# Designing a minibinder for a Porphyromonas ferritin/DPS protein

The target is a ferritin/DPS domain-containing protein from Porphyromonas.

Target sequence: MKTTNFLHLNEAYTVKAVEKLNQLAANFHIYYSNLRAFHWHVEGRSFFLLHEQLEKMYDELAENIDEVAERILQLGGTPVRLYKDIESLATLKQAVNVSNENDIVEQVLESISLFIKIEREGLALAAENGDDTTVGLLSEYLQGQEKLVWMLTAYLKK

Starting binder: GNPDERRIERILDELEELGESGASSAAIAAKVDELLEAARKADAEGSAISDDTSSHIFFLMWFAMSHDDGIPEEELQEIMRIAERQNDLQ

Structure prediction before any mutation:
Amino acid sequence: MKTTNFLHLNEAYTVKAVEKLNQLAANFHIYYSNLRAFHWHVEGRSFFLLHEQLEKMYDELAENIDEVAERILQLGGTPVRLYKDIESLATLKQAVNVSNENDIVEQVLESISLFIKIEREGLALAAENGDDTTVGLLSEYLQGQEKLVWMLTAYLKK
Amino acid sequence: GNPDERRIERILDELEELGESGASSAAIAAKVDELLEAARKADAEGSAISDDTSSHIFFLMWFAMSHDDGIPEEELQEIMRIAERQNDLQ
Repeated sequence: MKTTNFLHLNEAYTVKAVEKLNQLAANFHIYYSNLRAFHWHVEGRSFFLLHEQLEKMYDELAENIDEVAERILQLGGTPVRLYKDIESLATLKQAVNVSNENDIVEQVLESISLFIKIEREGLALAAENGDDTTVGLLSEYLQGQEKLVWMLTAYLKK
Repeated sequence: GNPDERRIERILDELEELGESGASSAAIAAKVDELLEAARKADAEGSAISDDTSSHIFFLMWFAMSHDDGIPEEELQEIMRIAERQNDLQ
């Protein structure tokens, strides 16, 4: 007995939705690792503030990964979990030797831009197929991410 | 820097110390109000701020916007907008 039998969603759609959400989840896993590294290695005048902010960000991201994984399960898929599969699906690169405050801000901006692209694609797919739950999930992520993009671009514009 | 920038930096340092010590939301909010007042005064006088002060304000406001401690988001946004304008004067 499949959960999806009771959701009234098209099965061809749920396969595609699972693929898109796993693409997002894989990139979130790489980002989580990058944020932890930034948290450990950040240098500069604003060390205390950025150290604490980065921790808050990866703690929140861990909750987002769980939310995406659970939505994948609800849609009849299997959330990505093996490190080899995460690396294969993710396009976000693992950050190496990043400790400068401005470099960290640039890495965060680039990461979020990638997520926004994937989320807009997933949102369009979900909306076309009446999957209001996935639309709601991705819209919530977009709201926070777009606000952060505005802040980071205003900072880097100088 | 100029006297306005020095006052802003002093307030930022005090706000960081409050955050590190686990001060109450009310104490932090009062210090953010002080920062807003100092920023508005510097803005009215056309005082410039350095890249360092601008960066310090940015990271503090990013941290503050991520908290649930009752600081009005529009106050944080106004501080950032003023800081960007003052930095552009440099």

None of these binders has been made or tested, so every structure and binding effect is a prediction.

## Step 1

Q: The starting binder is the first template, the best design so far. What does H67N, in one of its loops, do?

A: Computed binding holds steady, and the template stays. Histidine only grazes target K56, whereas asparagine hydrogen-bonds to it, and binder F63 also gains contact with K56. New contacts need not bring a predicted gain.

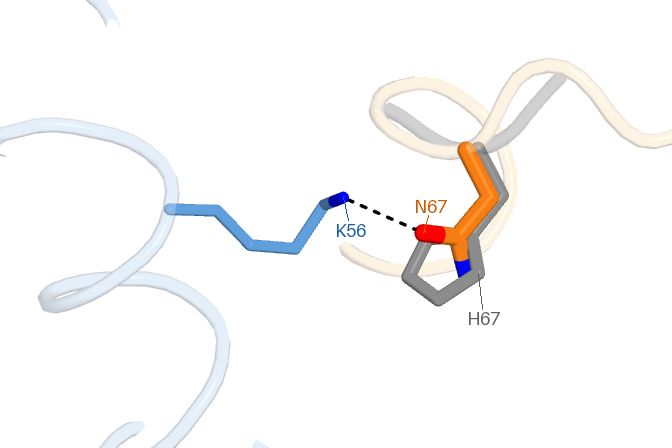
H67N beside target K56, with the old side chain gray, the new one orange and target residues blue. The close-ups each come from a single predicted structure, whose polar contacts are dashed; the text goes by what most predictions agree on, which may be fewer bonds.

## Step 2

Q: What happens when F58Y adds a hydroxyl to a ring in binder helix 3?

A: Predicted affinity falls, so F58 stays. Phenylalanine rests against target M151, L152 and Y155, while the tyrosine variant cannot be placed reliably. This largely nonpolar patch may have no room or partner for a hydroxyl.

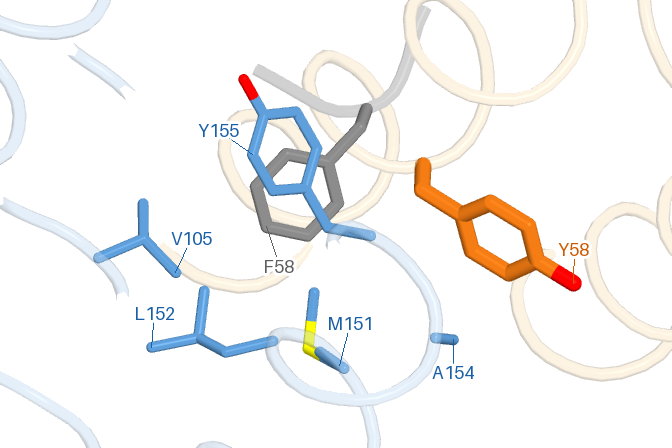
F58Y with target V105, M151, L152, A154 and Y155.

## Step 3

Q: How does H67Q, a longer amide in the binder loop, compare with the template?

A: Predicted affinity is about the same, and the change is dropped. Glutamine, like histidine, only brushes target K56.

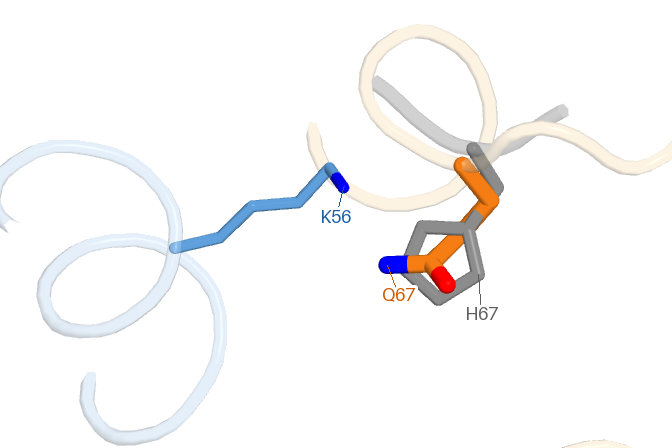
H67Q near target K56.

## Step 4

Q: E84Q removes a negative charge from binder helix 4. What follows?

A: Computed binding hardly moves, and E84 remains. Both side chains skim target A154 and K157, and glutamine also skims K158. The charge seems to matter little in this template.

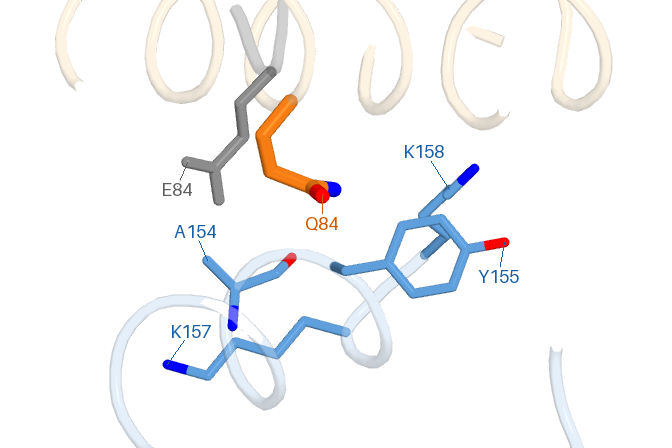
E84Q with target A154, Y155, K157 and K158.

## Step 5

Q: What does the charge reversal E75K in binder helix 4 do?

A: There is no clear predicted gain or loss, so the template stands. Neither residue keeps contact with the target, which probably explains the tolerance. Elsewhere, binder E20 loses contact with target F48 at no evident cost.

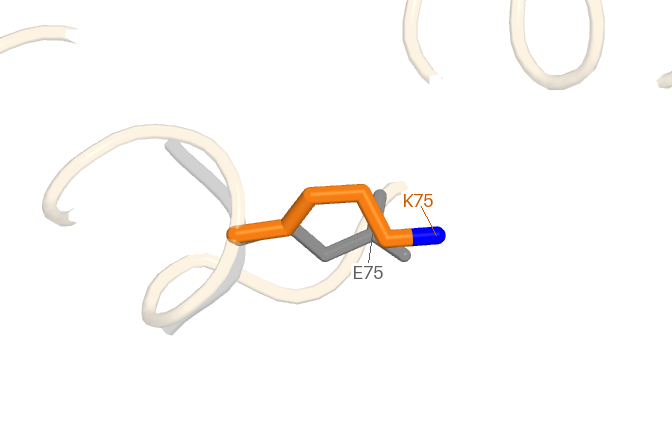
E75K, with no target residue close enough to draw.

## Step 6

Q: N87Q lengthens an amide side chain in binder helix 4. How does the variant fare?

A: It is a poorer predicted binder and is set aside. N87 makes only glancing contact with target K158, and the variant's position on the target is uncertain. The contacts do not explain the loss.

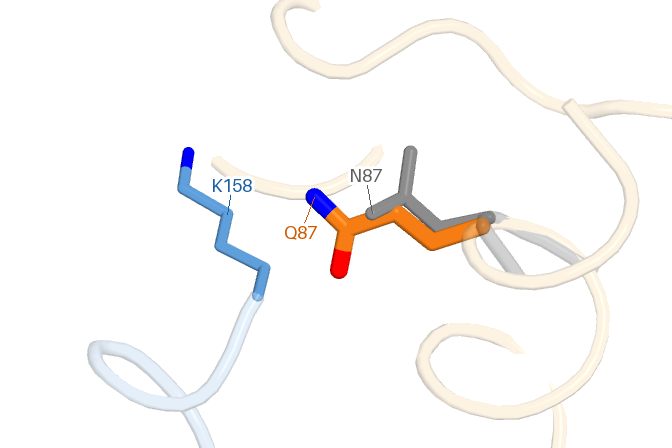
N87Q near target K158, with the variant laid onto the template's pose.

## Step 7

Q: What comes of S55D, which puts an acid in binder helix 3?

A: Predicted affinity stays level, and S55 is retained. Aspartate still lies against target Y155 but trades serine's hydrogen bond there for a salt bridge to target K158. Binder E20 also parts from target F48, and binder H56 from target R45. These gains and losses may cancel.

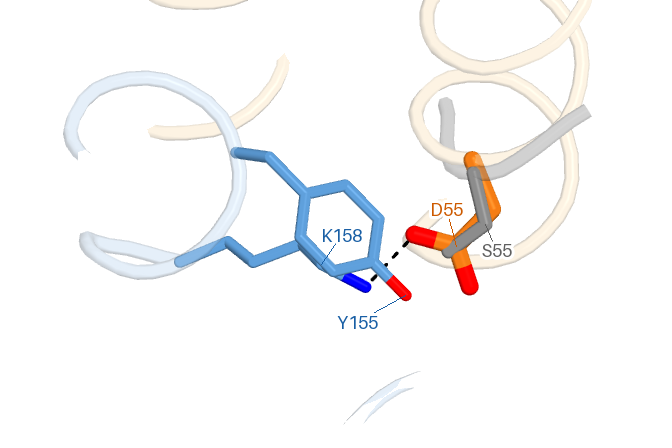
S55D with target Y155 and K158.

## Step 8

Q: Q77E swaps an amide for an acid in binder helix 4. What is the effect?

A: Computed binding goes up sharply, and this variant becomes the template. Glutamine lies against target W150, whereas glutamate forms a salt bridge with target K147, a lysine that also pairs with binder E73. The added charge pairing is a likely cause.

Rearrangements may contribute too. Binder F58 gains contact with target W150, binder E20 meets target L49, and binder S55 hydrogen-bonds to the backbone of target Y155. Binder E9 and H56 both let go of target R45, suggesting that those contacts are dispensable.

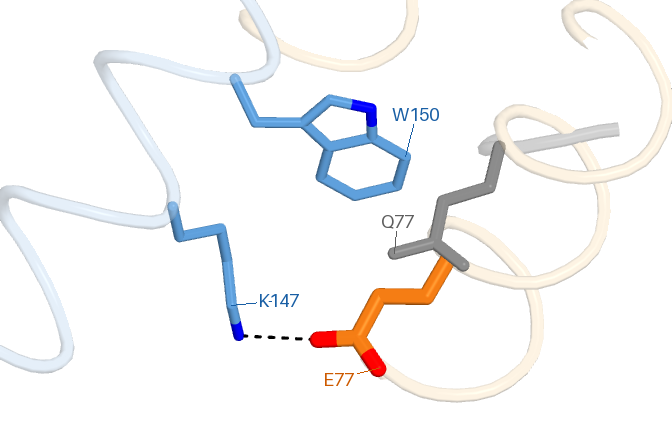
Q77E with target K147 and W150.

## Step 9

Q: With E77 in the template, what does F63D in binder helix 3 do?

A: It brings a large predicted loss and is rejected. Aspartate keeps the ring's contact with target L49 and adds a salt bridge to target K56, but it sits close to the negatively charged target E52. Repulsion and the loss of a broad nonpolar surface probably outweigh the bridge. Although binder E77 gains contact with target W150, binder E20 leaves target F48 and L49, and binder S55 loses its bond to the target backbone.

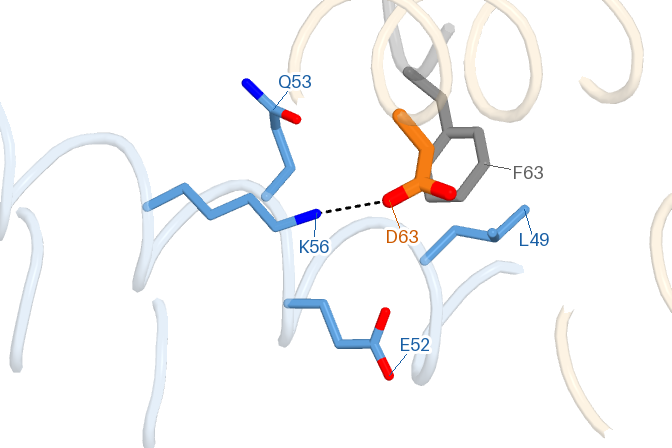
F63D with target L49, E52, Q53 and K56.

## Step 10

Q: What about F63Y at the same binder position?

A: Computed binding is essentially unchanged, so F63 stays. Tyrosine leans on target L49 just as phenylalanine does. Together with step 9, this suggests that an uncharged aromatic ring suits the site, with or without a hydroxyl.

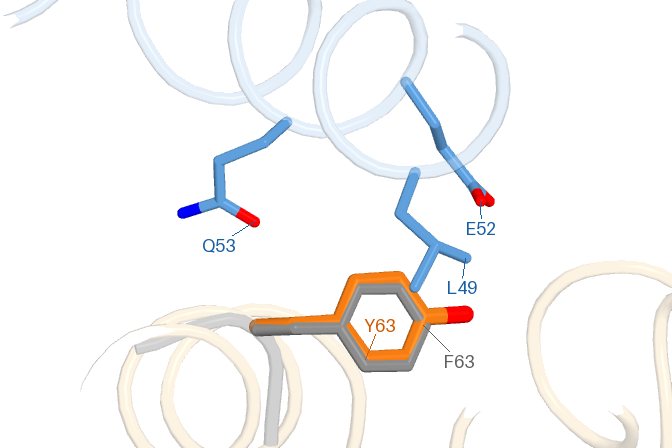
F63Y with target L49, E52 and Q53.

## Step 11

Q: F58V puts a branched aliphatic side chain in binder helix 3. What results?

A: Predicted affinity is far lower, and F58 is kept. Valine still meets target M151, A154 and Y155 but no longer reaches W150. Binder E84 also loses its hydrogen bond and packing with that tryptophan, though binder E77 gains contact with it. Read alongside step 2, this suggests the site needs both phenylalanine's reach and its nonpolar edge.

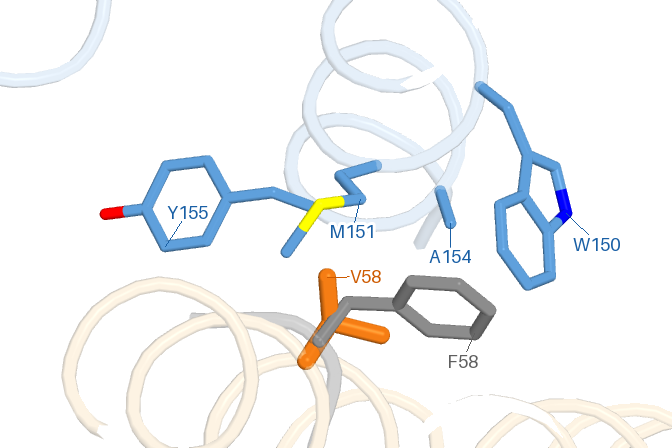
F58V with target W150, M151, A154 and Y155.

## Step 12

Q: How does the design respond to G19L in binder helix 1?

A: Predicted affinity rises, and L19 joins E77 in the template. Leucine, like glycine, only grazes target L49, so direct contact does not explain the gain. Elsewhere, binder F63 gains target L50 and Q53, while binder E20 loses target F48 and binder F59 loses target L49. Leucine favors helices more than glycine does and may steady helix 1 or adjust how its neighbors sit.

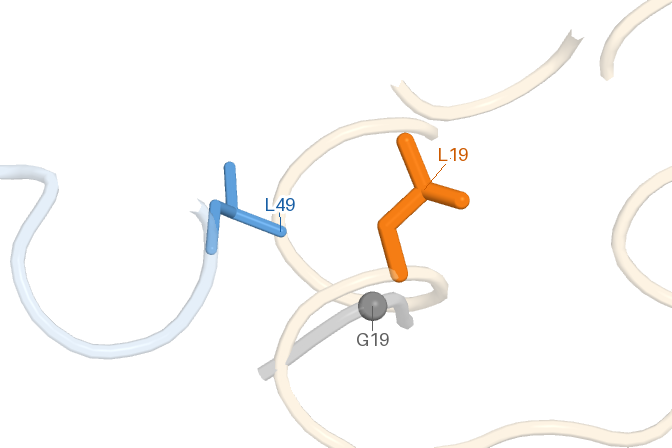
G19L near target L49.

## Step 13

Q: H67W places a large ring in the binder loop. What does it do?

A: Predicted affinity is much as before, and H67 stays. Even tryptophan makes only faint contact with target K56, as histidine does. With asparagine and glutamine also neutral, this position appears peripheral.

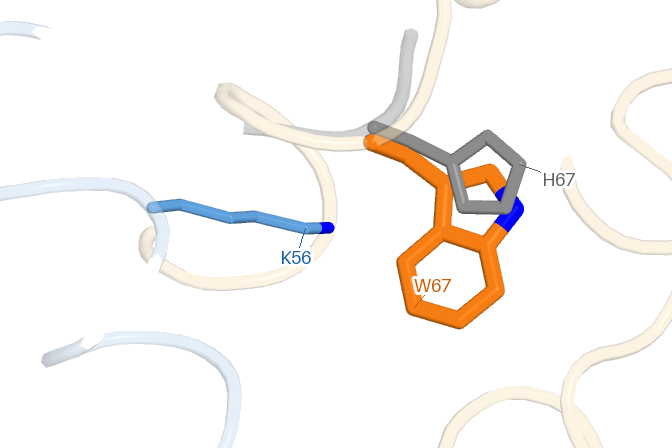
H67W near target K56.

## Step 14

Q: What is the effect of D51K, a charge reversal in binder helix 3?

A: Computed binding stays about level, so the change is not kept. Aspartate scarcely reaches target K158, while lysine lies against it, and binder R81 gains contact with target W150. K158 ends the target chain and may be mobile enough to tolerate either charge.

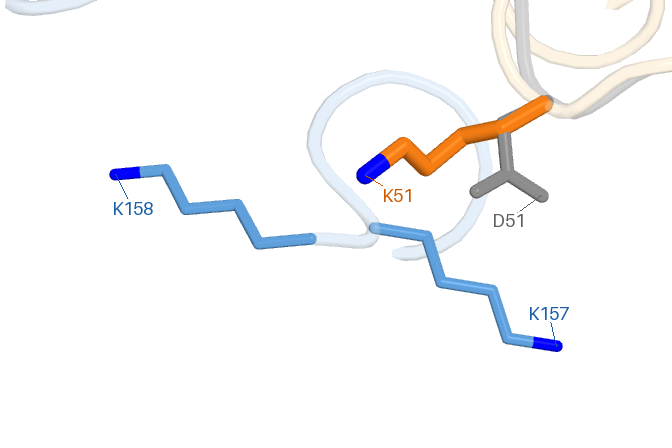
D51K with target K157 and K158.

## Step 15

Q: E16F replaces an acid with an aromatic ring in binder helix 1. How does it fare?

A: Computed binding goes down steeply, and E16 stays. Glutamate rests on target L49; phenylalanine reaches both F48 and L49, but the binder shifts on the target. Binder E20 loses target L49, binder F58 loses target W150, and binder S55 bonds to the side chain of target Y155 instead of its backbone. Binder F59 gains target L49 and E101, yet the shift apparently costs more than the new contacts return.

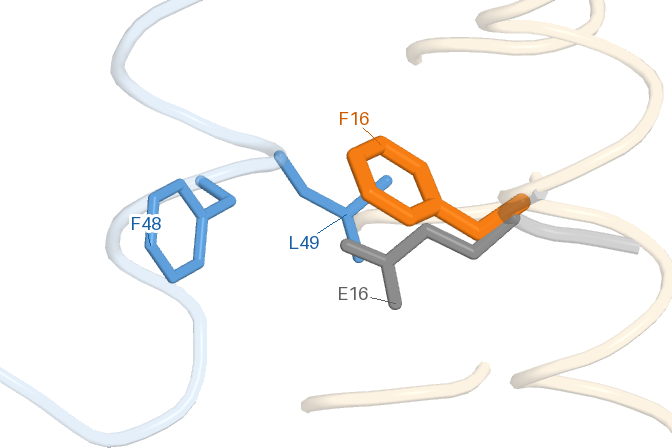
E16F with target F48 and L49, with the old binder laid onto the new pose.

## What the target wants from a binder

The best design carries Q77E and G19L and is a far better predicted binder than the start.

Final binder: GNPDERRIERILDELEELLESGASSAAIAAKVDELLEAARKADAEGSAISDDTSSHIFFLMWFAMSHDDGIPEEELEEIMRIAERQNDLQ

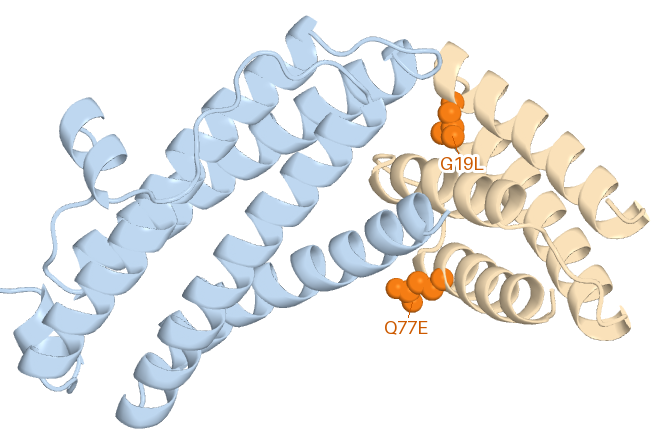
The whole final complex, with the target pale blue, the binder pale orange and the side chains from G19L and Q77E as orange spheres.

The predictions favor an aromatic core on binder helix 3. F58 covers target W150, M151, A154 and Y155, and phenylalanine is the best residue tried there. Binder position 63 accepts phenylalanine or tyrosine against target L49. Binder F59 and W62 also fill this core around target L50, though neither is varied.

Around the core, the models favor an acid at binder position 77, joining E73 at target K147, and leucine over glycine at binder position 19. Binder S55, S66, E84 and N87 supply hydrogen bonds to target Y155, Q53, W150 and K157, respectively. Binder positions 51, 67 and 75 tolerate the changes tried without predicted benefit.

In the binder, the predictions argue against shrinking or hydroxylating F58, placing an acid at 63 near target E52, putting a bulky ring at 16, or lengthening N87 to glutamine. An added contact is best judged by what happens across the rest of the interface.